Recognition of a bacterial Mrr domain protein by an antibody Fv

A cysteine in a glycine-rich loop marked the site on the target, a bacterial restriction endonuclease type IV Mrr domain-containing protein. An antibody Fv directed at this site was varied in steps, each made on the current lead and compared with it. All structures and binding outcomes were computer predictions, not measurements.

Target sequence: MGKAQRDKGARFEREIVNKLKDQLIPAERVPLSGACGGKFKDDIYAEIPSLKEEQWSFECKKRGDGFKQIYDWIDGSDGLFISADRKETLVVLSFNQFCRLARGKLNAGS

Starting Fv: VH: QVQLVQSGAEVKKPGASVKVSCKAFGYAFTDYNMHWVRQAPGQGLEWVGWIDIGSGGTNYAQKFQGRVTMTRDTSISTAYMELSRLRSDDTAVYYCARDYGRFFAFNIWGQGTMVTVSS VL: DIQMTQSPSSVSASVGDRVTIACRASESDDYSRNWYQQRPGKAPQLLIYALKFLDSGVPSRFSGSGSGTDFTLTINSLQPEDFATYYCQQLYGSQLTFGGGTKLEIK

This is the structural model for those sequences.
């Protein structure tokens, strides 16, 4: 049970990293912690080309039938803004939309 | 200009210690990790360990556990590697190298410091 | 422990040739699969990071690829300045490991 869940999480992280690389966004999985300190506690890092080498860290969450409300709200839209009282506003984007923003206009056409 | 400048060559006897310095220029020293890599004459590269410059936390290769200490002085942007109980097979060029953030790729290297251990 | 096998250990090739250098690890977490070039008497220089991304200023004749425990460096159209020793590198767990190196001799 625990091993199967860890393997599922690691598989999802590898999938996201590979998809980012396929979209020309450098990315790596965060190494197992302990020796790497607290700043390496997220699941993956990516280098954001449109932000000149800026490196962002991401958590990865995957649920079989989770996040239904998020998917329902964003359906038919380019993005979703969400906020709770006294909380900062968050933005939700599809993976493809995030990658377009992260790349920027790298190949604007000649 | 980003660069790393290391201390000069050292000649040591077996059983002694050596401390190599690496001074950083042209970037925010505390934002990056510093690695140490050695190369024995005619041999390949061997990772010794790293220090998180910001926190001072360290991670050493198993081979060097108990013999190596990595430190830094952020006031002068300088990292240090000290290797104790030297033996002849510690003869090598010792490089400091800054990683490319979270990619653990070494994009900036010092010029190397030759450490010779001989009786 | 992690074993990194880099092959070939040396290669002799002509200007204009295509050369492929392979690296195989006994274990892989798909972390930090990088390539370095070291010219005689010089410090190593990063060529490729994150499997396939060229470091700034690296010519496009260099490319990287691979998956799992196997990854490669390819030099398309070898140039005289490519005479050097090449090293692969991986992070597994908390330990960094270099391959044994490949000496490229141009003839």
């Amino acid at each position: 049970m625990g091993k199967a869940q860890r393997d599922k999480g690691a598989r999802f992280e590898r999938e996201i990293v590979n998809k980012l690389k396929d979209q020309l966004i450098p990315a790596e999985r965060v190494p197992l912690s302990g020796a790497c300190g607290g700043k390496f506690k997220d699941d993956i890092y990516a280098e954001i080309p449109s932000l000149k080498e800026e490196q962002w860290s991401f958590e990865c969450k995957k649920r079989g039938d989770g996040f239904k409300q998020i998917y329902d709200w964003i359906d038919g839209s380019d993005g979703l803004f969400i906020s709770a009282d006294r909380k900062e506003t968050l933005v939700v984007l599809s993976f493809n939309q995030f990658c377009r923003l992260a790349r920027g206009k790298l190949n604007a056409g000649s | 200009q980003v660069q790393l400048v290391q201390s000069g060559a050292e000649v040591k006897k077996p059983g002694a210690s050596v401390k190599v310095s690496c001074k950083a220029f042209g970037y925010a020293f505390t934002d990056y990790n510093m690695h140490w890599v050695r190369q024995a004459p005619g041999q390949g590269l061997e990772w010794v360990g790293w220090i998180d410059i910001g926190s001072g936390g360290t991670n050493y290769a198993q081979k060097f556990q108990g013999r190596v200490t990595m430190t830094r002085d952020t006031s002068i942007s300088t990292a240090y590697m000290e290797l104790s109980r030297l033996r002849s097979d510690d003869t090598a060029v010792y490089y400091c190298a800054r990683d490319y953030g979270r990619f653990f790729a070494f994009n900036i290297w010092g010029q190397g410091t030759m450490v010779t251990v001989s009786s | 422990d992690i074993q990194m096998t880099q092959s070939p250990s040396s290669v002799s090739a002509s200007v204009g040739d295509r050369v492929t250098i392979a690296c195989r690890a006994s274990e892989s977490d798909d972390y930090s699969r990088n390539w370095y070039q070291q010219r005689p008497g010089k410090a190593p220089q990063l060529l490729i990071y994150a499997l396939k991304f060229l470091d700034s200023g690296v010519p496009s004749r260099f490319s990287g690829s691979g998956s799992g425990t196997d990854f490669t460096l390819t030099i398309n159209s070898l140039q005289p300045e490519d005479f050097a020793t090449y090293y692969c590198q991986q992070l597994y767990g908390s330990q960094l490991t270099f391959g044994g190196g490949t000496k490229l001799e141009i003839k």

Antibody residues carry the prefix H: or L: for the heavy or light chain, and target residues have none. Numbering runs sequentially along each chain. At the start, H:W50 lay against the cysteine, C36, while CDR-H3 reached the strand residues Y45, E47 and Q55. The light chain met R14 and much of the stretch from K21 to P31.

The first step, H:R102Y in CDR-H3, was predicted to leave binding about the same, and the starting Fv remained the current lead. Like arginine, tyrosine rested against F40 and Y45 and hydrogen-bonded to Q55 through its backbone.

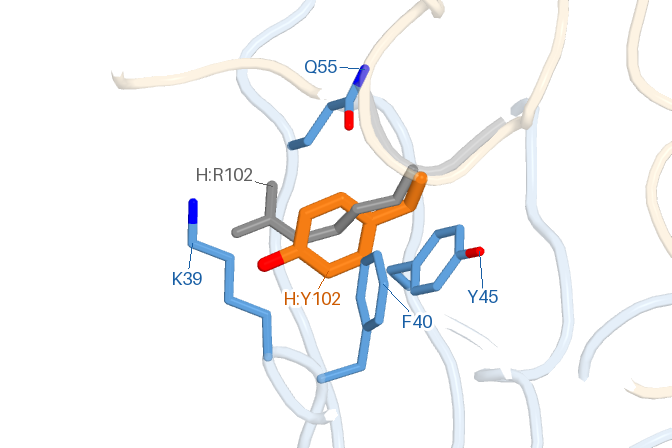
H:R102Y near F40, Y45 and Q55, with the old side chain gray, the new one orange and target residues blue. In every panel, a dashed line is a polar contact in that particular model; the text counts only contacts that most of the models share.

Pairing H:R102Y with L:F53V was predicted to weaken binding greatly, and no reliable pose emerged. In CDR-L2, L:F53 had covered K21, L24, I25 and P26. Since H:R102Y alone was neutral, the likely cause was a valine too short to span this patch.

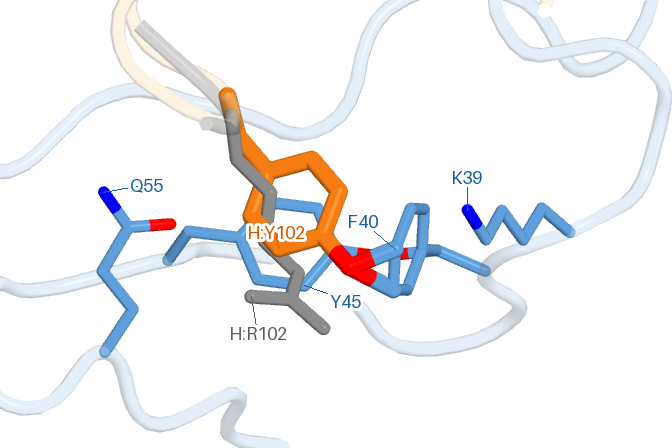
H:R102Y with target residues K39, F40, Y45 and Q55.

With L:Y31L and L:S94D, the Fv was expected to be a stronger binder, and it became the current lead. Leucine in CDR-L1 stayed against R29 and P31, although the tyrosine's contact and hydrogen bond with V30 were lost. Aspartate in CDR-L3 settled against A35, which serine had only grazed. Either replacement could have supplied the gain.

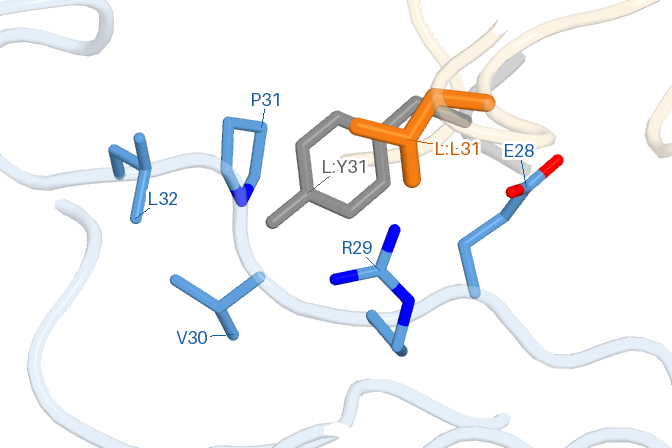
L:Y31L beside target residues R29, V30 and P31.

H:F104I in CDR-H3 was predicted to strengthen binding and was carried forward. Phenylalanine had by then only brushed P31 and F40, whereas isoleucine packed against F40. The smaller, branched hydrophobic group apparently fitted better beside that ring.

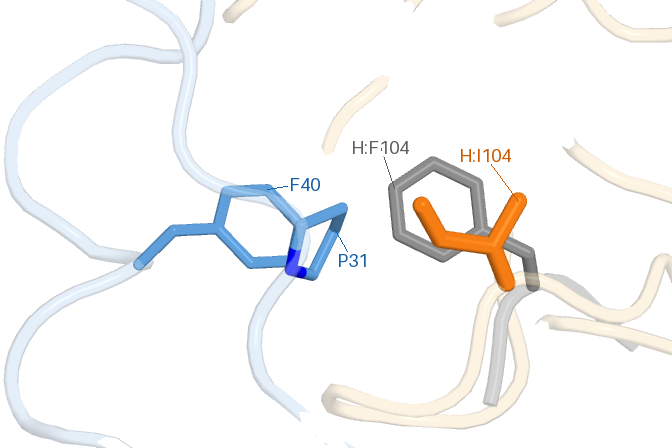
H:F104I beside target residues P31 and F40.

Combining H:D52N with H:Y100Q gave what was expected to be a much weaker binder, with no dependable placement on the target. H:D52 in CDR-H2 had made only marginal contact with G37 and G38. H:Y100 in CDR-H3 had both leaned on E47 and hydrogen-bonded to it, so its loss was plausibly the costlier, although the two effects were not separated.

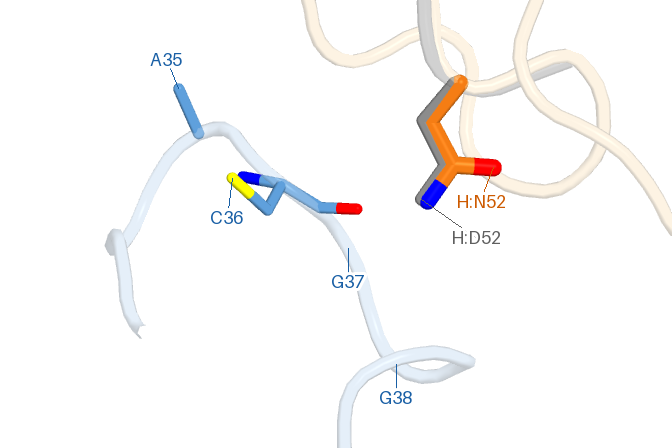
H:D52N laid onto the earlier design's pose, near target residues C36, G37 and G38.

H:G57V with L:D30Q was predicted to weaken binding by a large margin, and the pose was uncertain. H:G57 in CDR-H2 had no lasting target contact, while L:D30 in CDR-L1 had formed a salt bridge with the helix residue R14. Neutral glutamine cannot form that ion pair, though valine might also have strained its own loop.

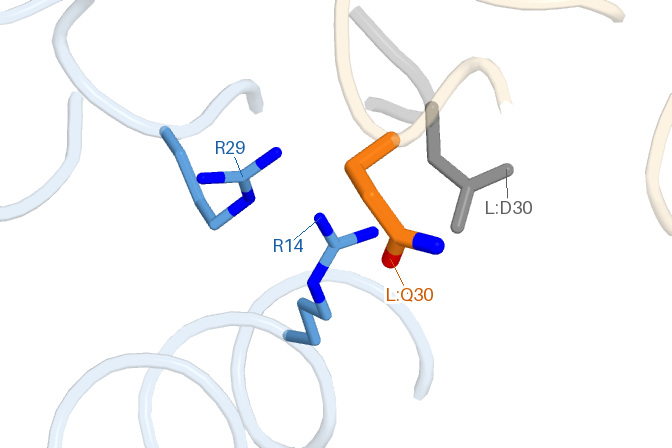
L:D30Q laid onto the earlier design's pose, near target residues R14 and R29.

The single replacement L:S32Y in CDR-L1 was predicted to weaken binding sharply. Serine had made a backbone hydrogen bond to E28, and the variant could not be placed with confidence. So close an approach of the main chain may have left no room for a ring.

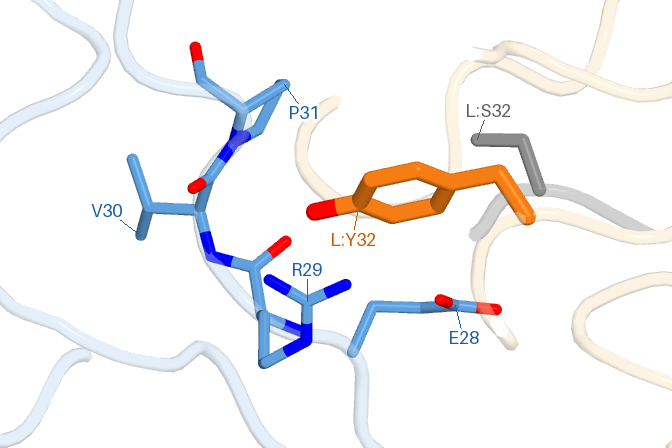
L:S32Y laid onto the earlier design's pose, near target residues E28 to P31.

The variant bearing L:D30N and L:L31G was expected to be a far weaker binder. Asparagine exchanged the R14 salt bridge for hydrogen bonds and packing among R14, V17, N18 and R29, while glycine gave up the leucine's contact with R29. Nearby, L:D29 gained a salt bridge to R29, but the backbone bonds from L:D29 to R14 and from L:S32 to E28 disappeared. The new contacts seemingly could not replace the original seating of CDR-L1.

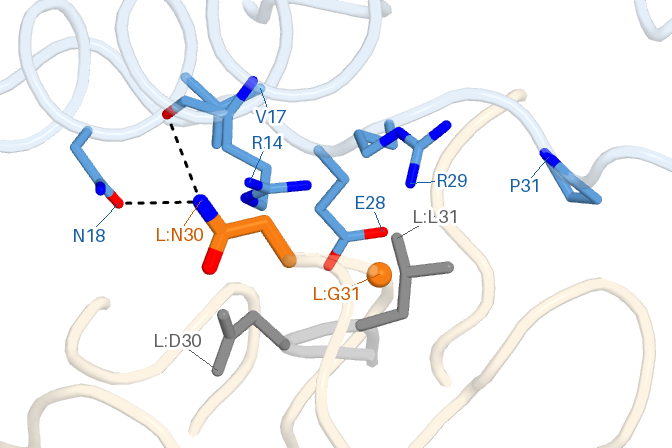
L:D30N and L:L31G among target residues R14, V17, N18 and R29.

H:Y100W was predicted to weaken binding severely. Tryptophan merely skimmed E47 and Q55, losing the tyrosine's packing and its hydrogen bonds to both. Aromatic character alone thus appeared insufficient, and the size and hydroxyl of tyrosine probably mattered.

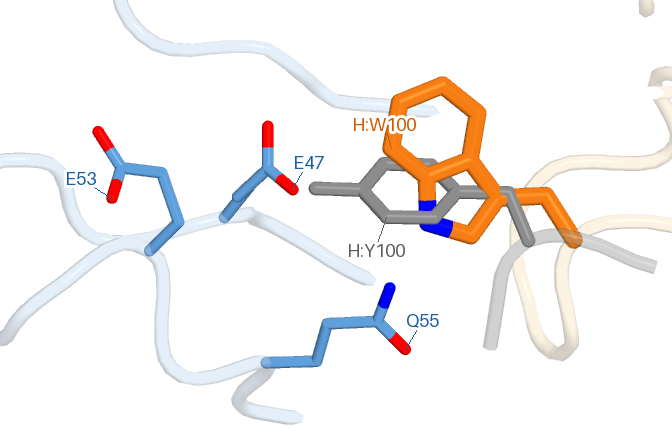
H:Y100W with target residues E47, E53 and Q55.

Together, H:N33D and H:R102Y were expected to make a weaker binder. Aspartate in CDR-H1 turned a glancing contact with K39 into a salt bridge, and H:D99 and H:G101 also engaged that lysine. Tyrosine lay against F40, Y45 and Q55 but lacked the hydrogen bond to S57 that arginine made in the current lead. These changes, mostly gains, did not readily explain the result.

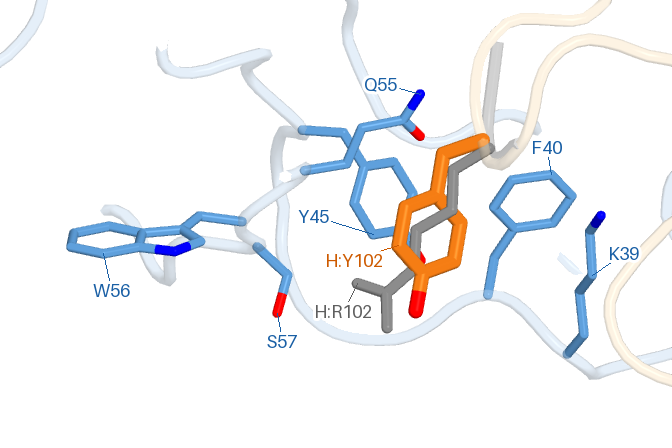
H:R102Y with target residues F40, Y45, Q55 and S57.

H:D31W in CDR-H1 was predicted to weaken binding. Both the old and new side chains scarcely reached K39, so the contacts offered no explanation.

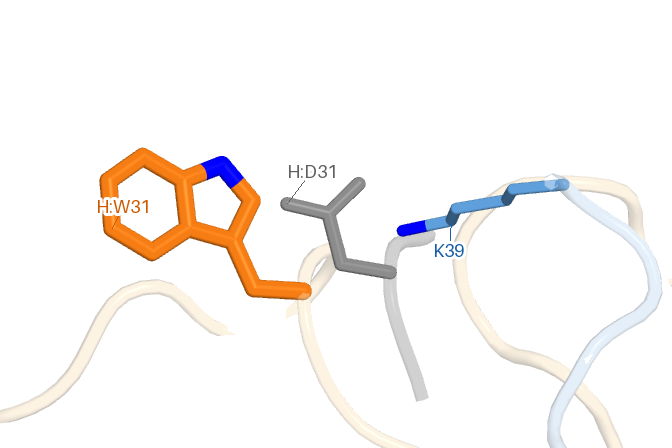
H:D31W near target residue K39.

The adjacent replacements H:R102H and H:F103W were predicted to weaken binding. Histidine kept the contact with Y45 but lost the hydrogen bonds to Q55 and S57. Tryptophan retained the phenylalanine's footprint on P26, A27, E28, E47 and Q55 and added A46, while H:D52 gained a salt bridge to K39. The lost bonds may have outweighed these additions, or the larger ring may have fitted less comfortably.

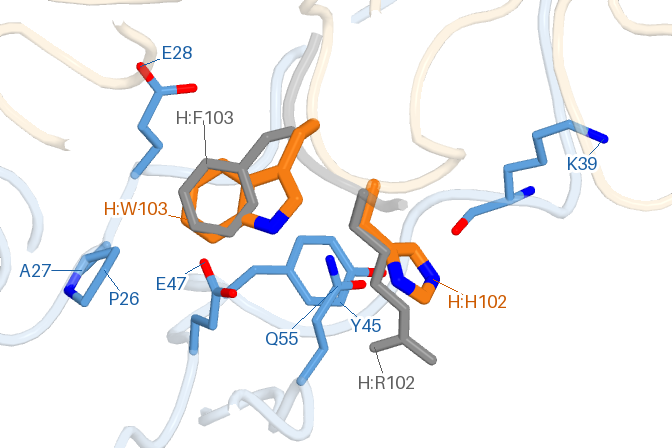
H:R102H and H:F103W among target residues P26, E28, Y45, E47 and Q55.

In the next step, H:T58A with L:S32T was expected to give a much weaker binder, with no reliable pose. H:T58 in CDR-H2 had no persistent target contact, whereas L:S32 had bonded to E28 through its backbone. Even an added methyl group may have crowded that approach, though an effect of H:T58A could not be excluded.

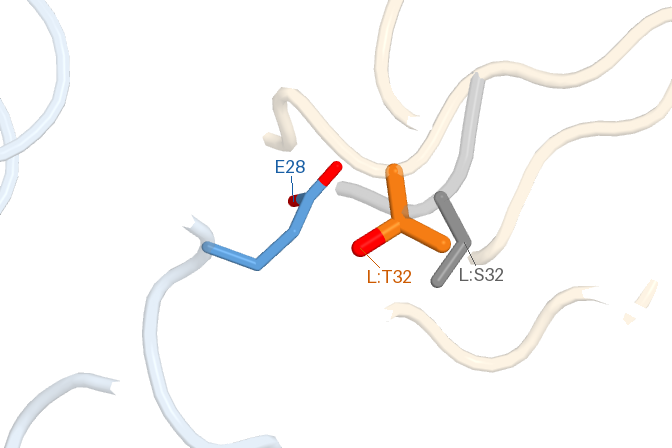
L:S32T laid onto the earlier design's pose, near target residue E28.

H:D31Y with H:R102W yielded what was expected to be a stronger binder, which became the current lead. Tyrosine, like aspartate, lay at the very edge of contact with K39. Tryptophan gave up the S57 bond, kept the backbone bond to Q55, and spread across F40, K41, Y45 and Q55. Elsewhere, K39 gained a salt bridge from H:D99 and a backbone hydrogen bond from H:G101, and the L:S28 backbone bonded to K3. The broad indole was a plausible source of the gain, but neither replacement was tested alone.

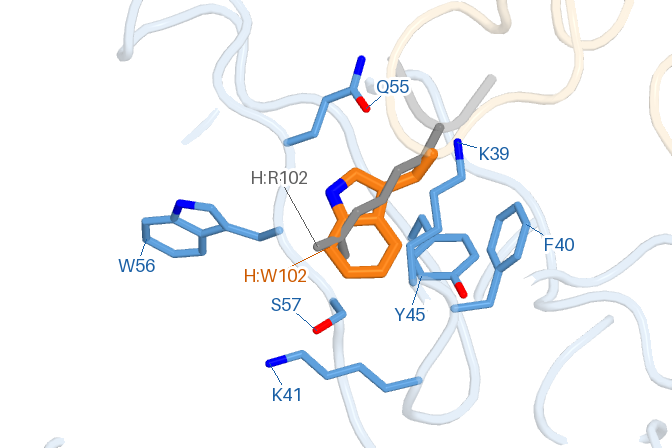
H:R102W with target residues F40, K41, Y45 and Q55.

For H:D52S with L:Y92Q, binding was predicted to weaken greatly, and no trustworthy pose was found. H:D52 had by then formed a hydrogen bond to the G38 backbone, while L:Y92 in CDR-L3 lay against K3 and bonded to R6. The smaller side chains may have fallen short at either place.

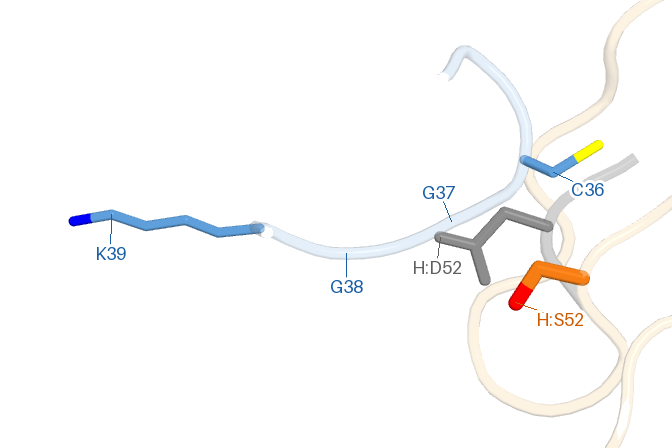
H:D52S beside target residues C36, G37, G38 and K39.

H:D99I in CDR-H3 was expected to produce a weaker binder. Isoleucine traded the K39 salt bridge for packing on C36. H:N33 and H:I104 gained contacts around A35, but H:W50 left C36, and the bonds from H:G101 to K39 and L:S28 to K3 were lost. A carboxylate apparently held this target loop better than a nonpolar group did.

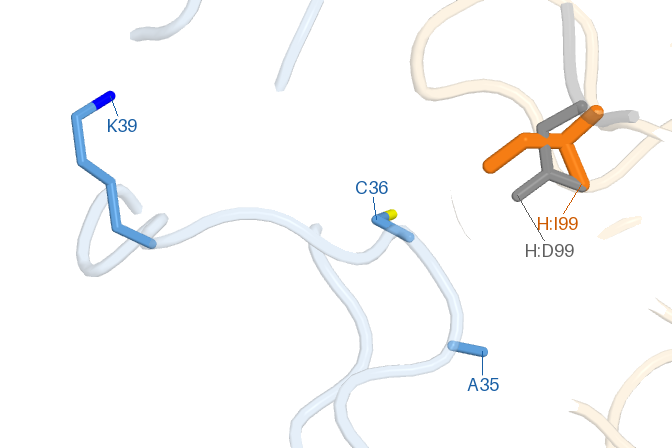
H:D99I with target residues A35, C36 and K39.

H:Y100T and H:F103T together were predicted to weaken binding. H:T100 had no stable hold on E47 or Q55, and H:T103 retained only a faint contact with E28. H:W102 took over the packing on P26, A27 and E28, while bonds to G38 and K39 were lost. Threonines were probably too small to cover the surface that the rings had occupied.

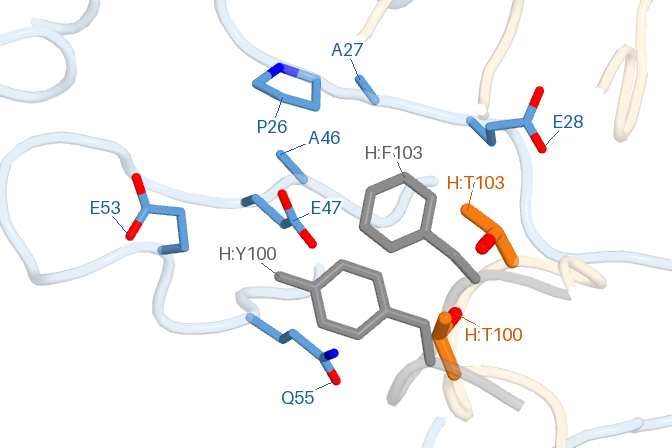
H:Y100T and H:F103T among target residues P26, A27, E28, E47 and Q55.

The best design overall carried L:Y31L, L:S94D, H:F104I, H:D31Y and H:R102W. It was expected to be a far stronger binder than the starting Fv, and its interface was modelled with moderate confidence.

Final Fv: VH: QVQLVQSGAEVKKPGASVKVSCKAFGYAFTYYNMHWVRQAPGQGLEWVGWIDIGSGGTNYAQKFQGRVTMTRDTSISTAYMELSRLRSDDTAVYYCARDYGWFIAFNIWGQGTMVTVSS VL: DIQMTQSPSSVSASVGDRVTIACRASESDDLSRNWYQQRPGKAPQLLIYALKFLDSGVPSRFSGSGSGTDFTLTINSLQPEDFATYYCQQLYGDQLTFGGGTKLEIK

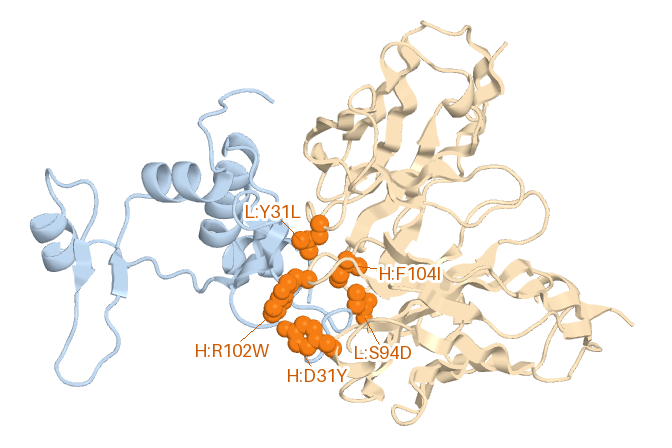
The final complex, with the target pale blue, the binder pale orange and the side chains that differ from the start as orange spheres.

The predictions favored a largely aromatic CDR-H3, with H:Y100 against E47, H:F103 across P26 to E28, H:W102 over F40 and Y45, and the more compact H:I104 beside F40. They also favored acidic partners for the target's basic residues, H:D99 for K39 and L:D30 for R14. Elsewhere in the light chain, the preferred designs had leucine at L:31, a small serine at L:32, and rings at L:53 and L:92. The predictions disfavored enlarging L:S32, exchanging H:Y100 and removing the H:D99 salt bridge, even when new contacts appeared in its place. On the evidence of paired replacements, they also disfavored neutralizing L:D30 and giving up the rings at H:103, L:53 and L:92.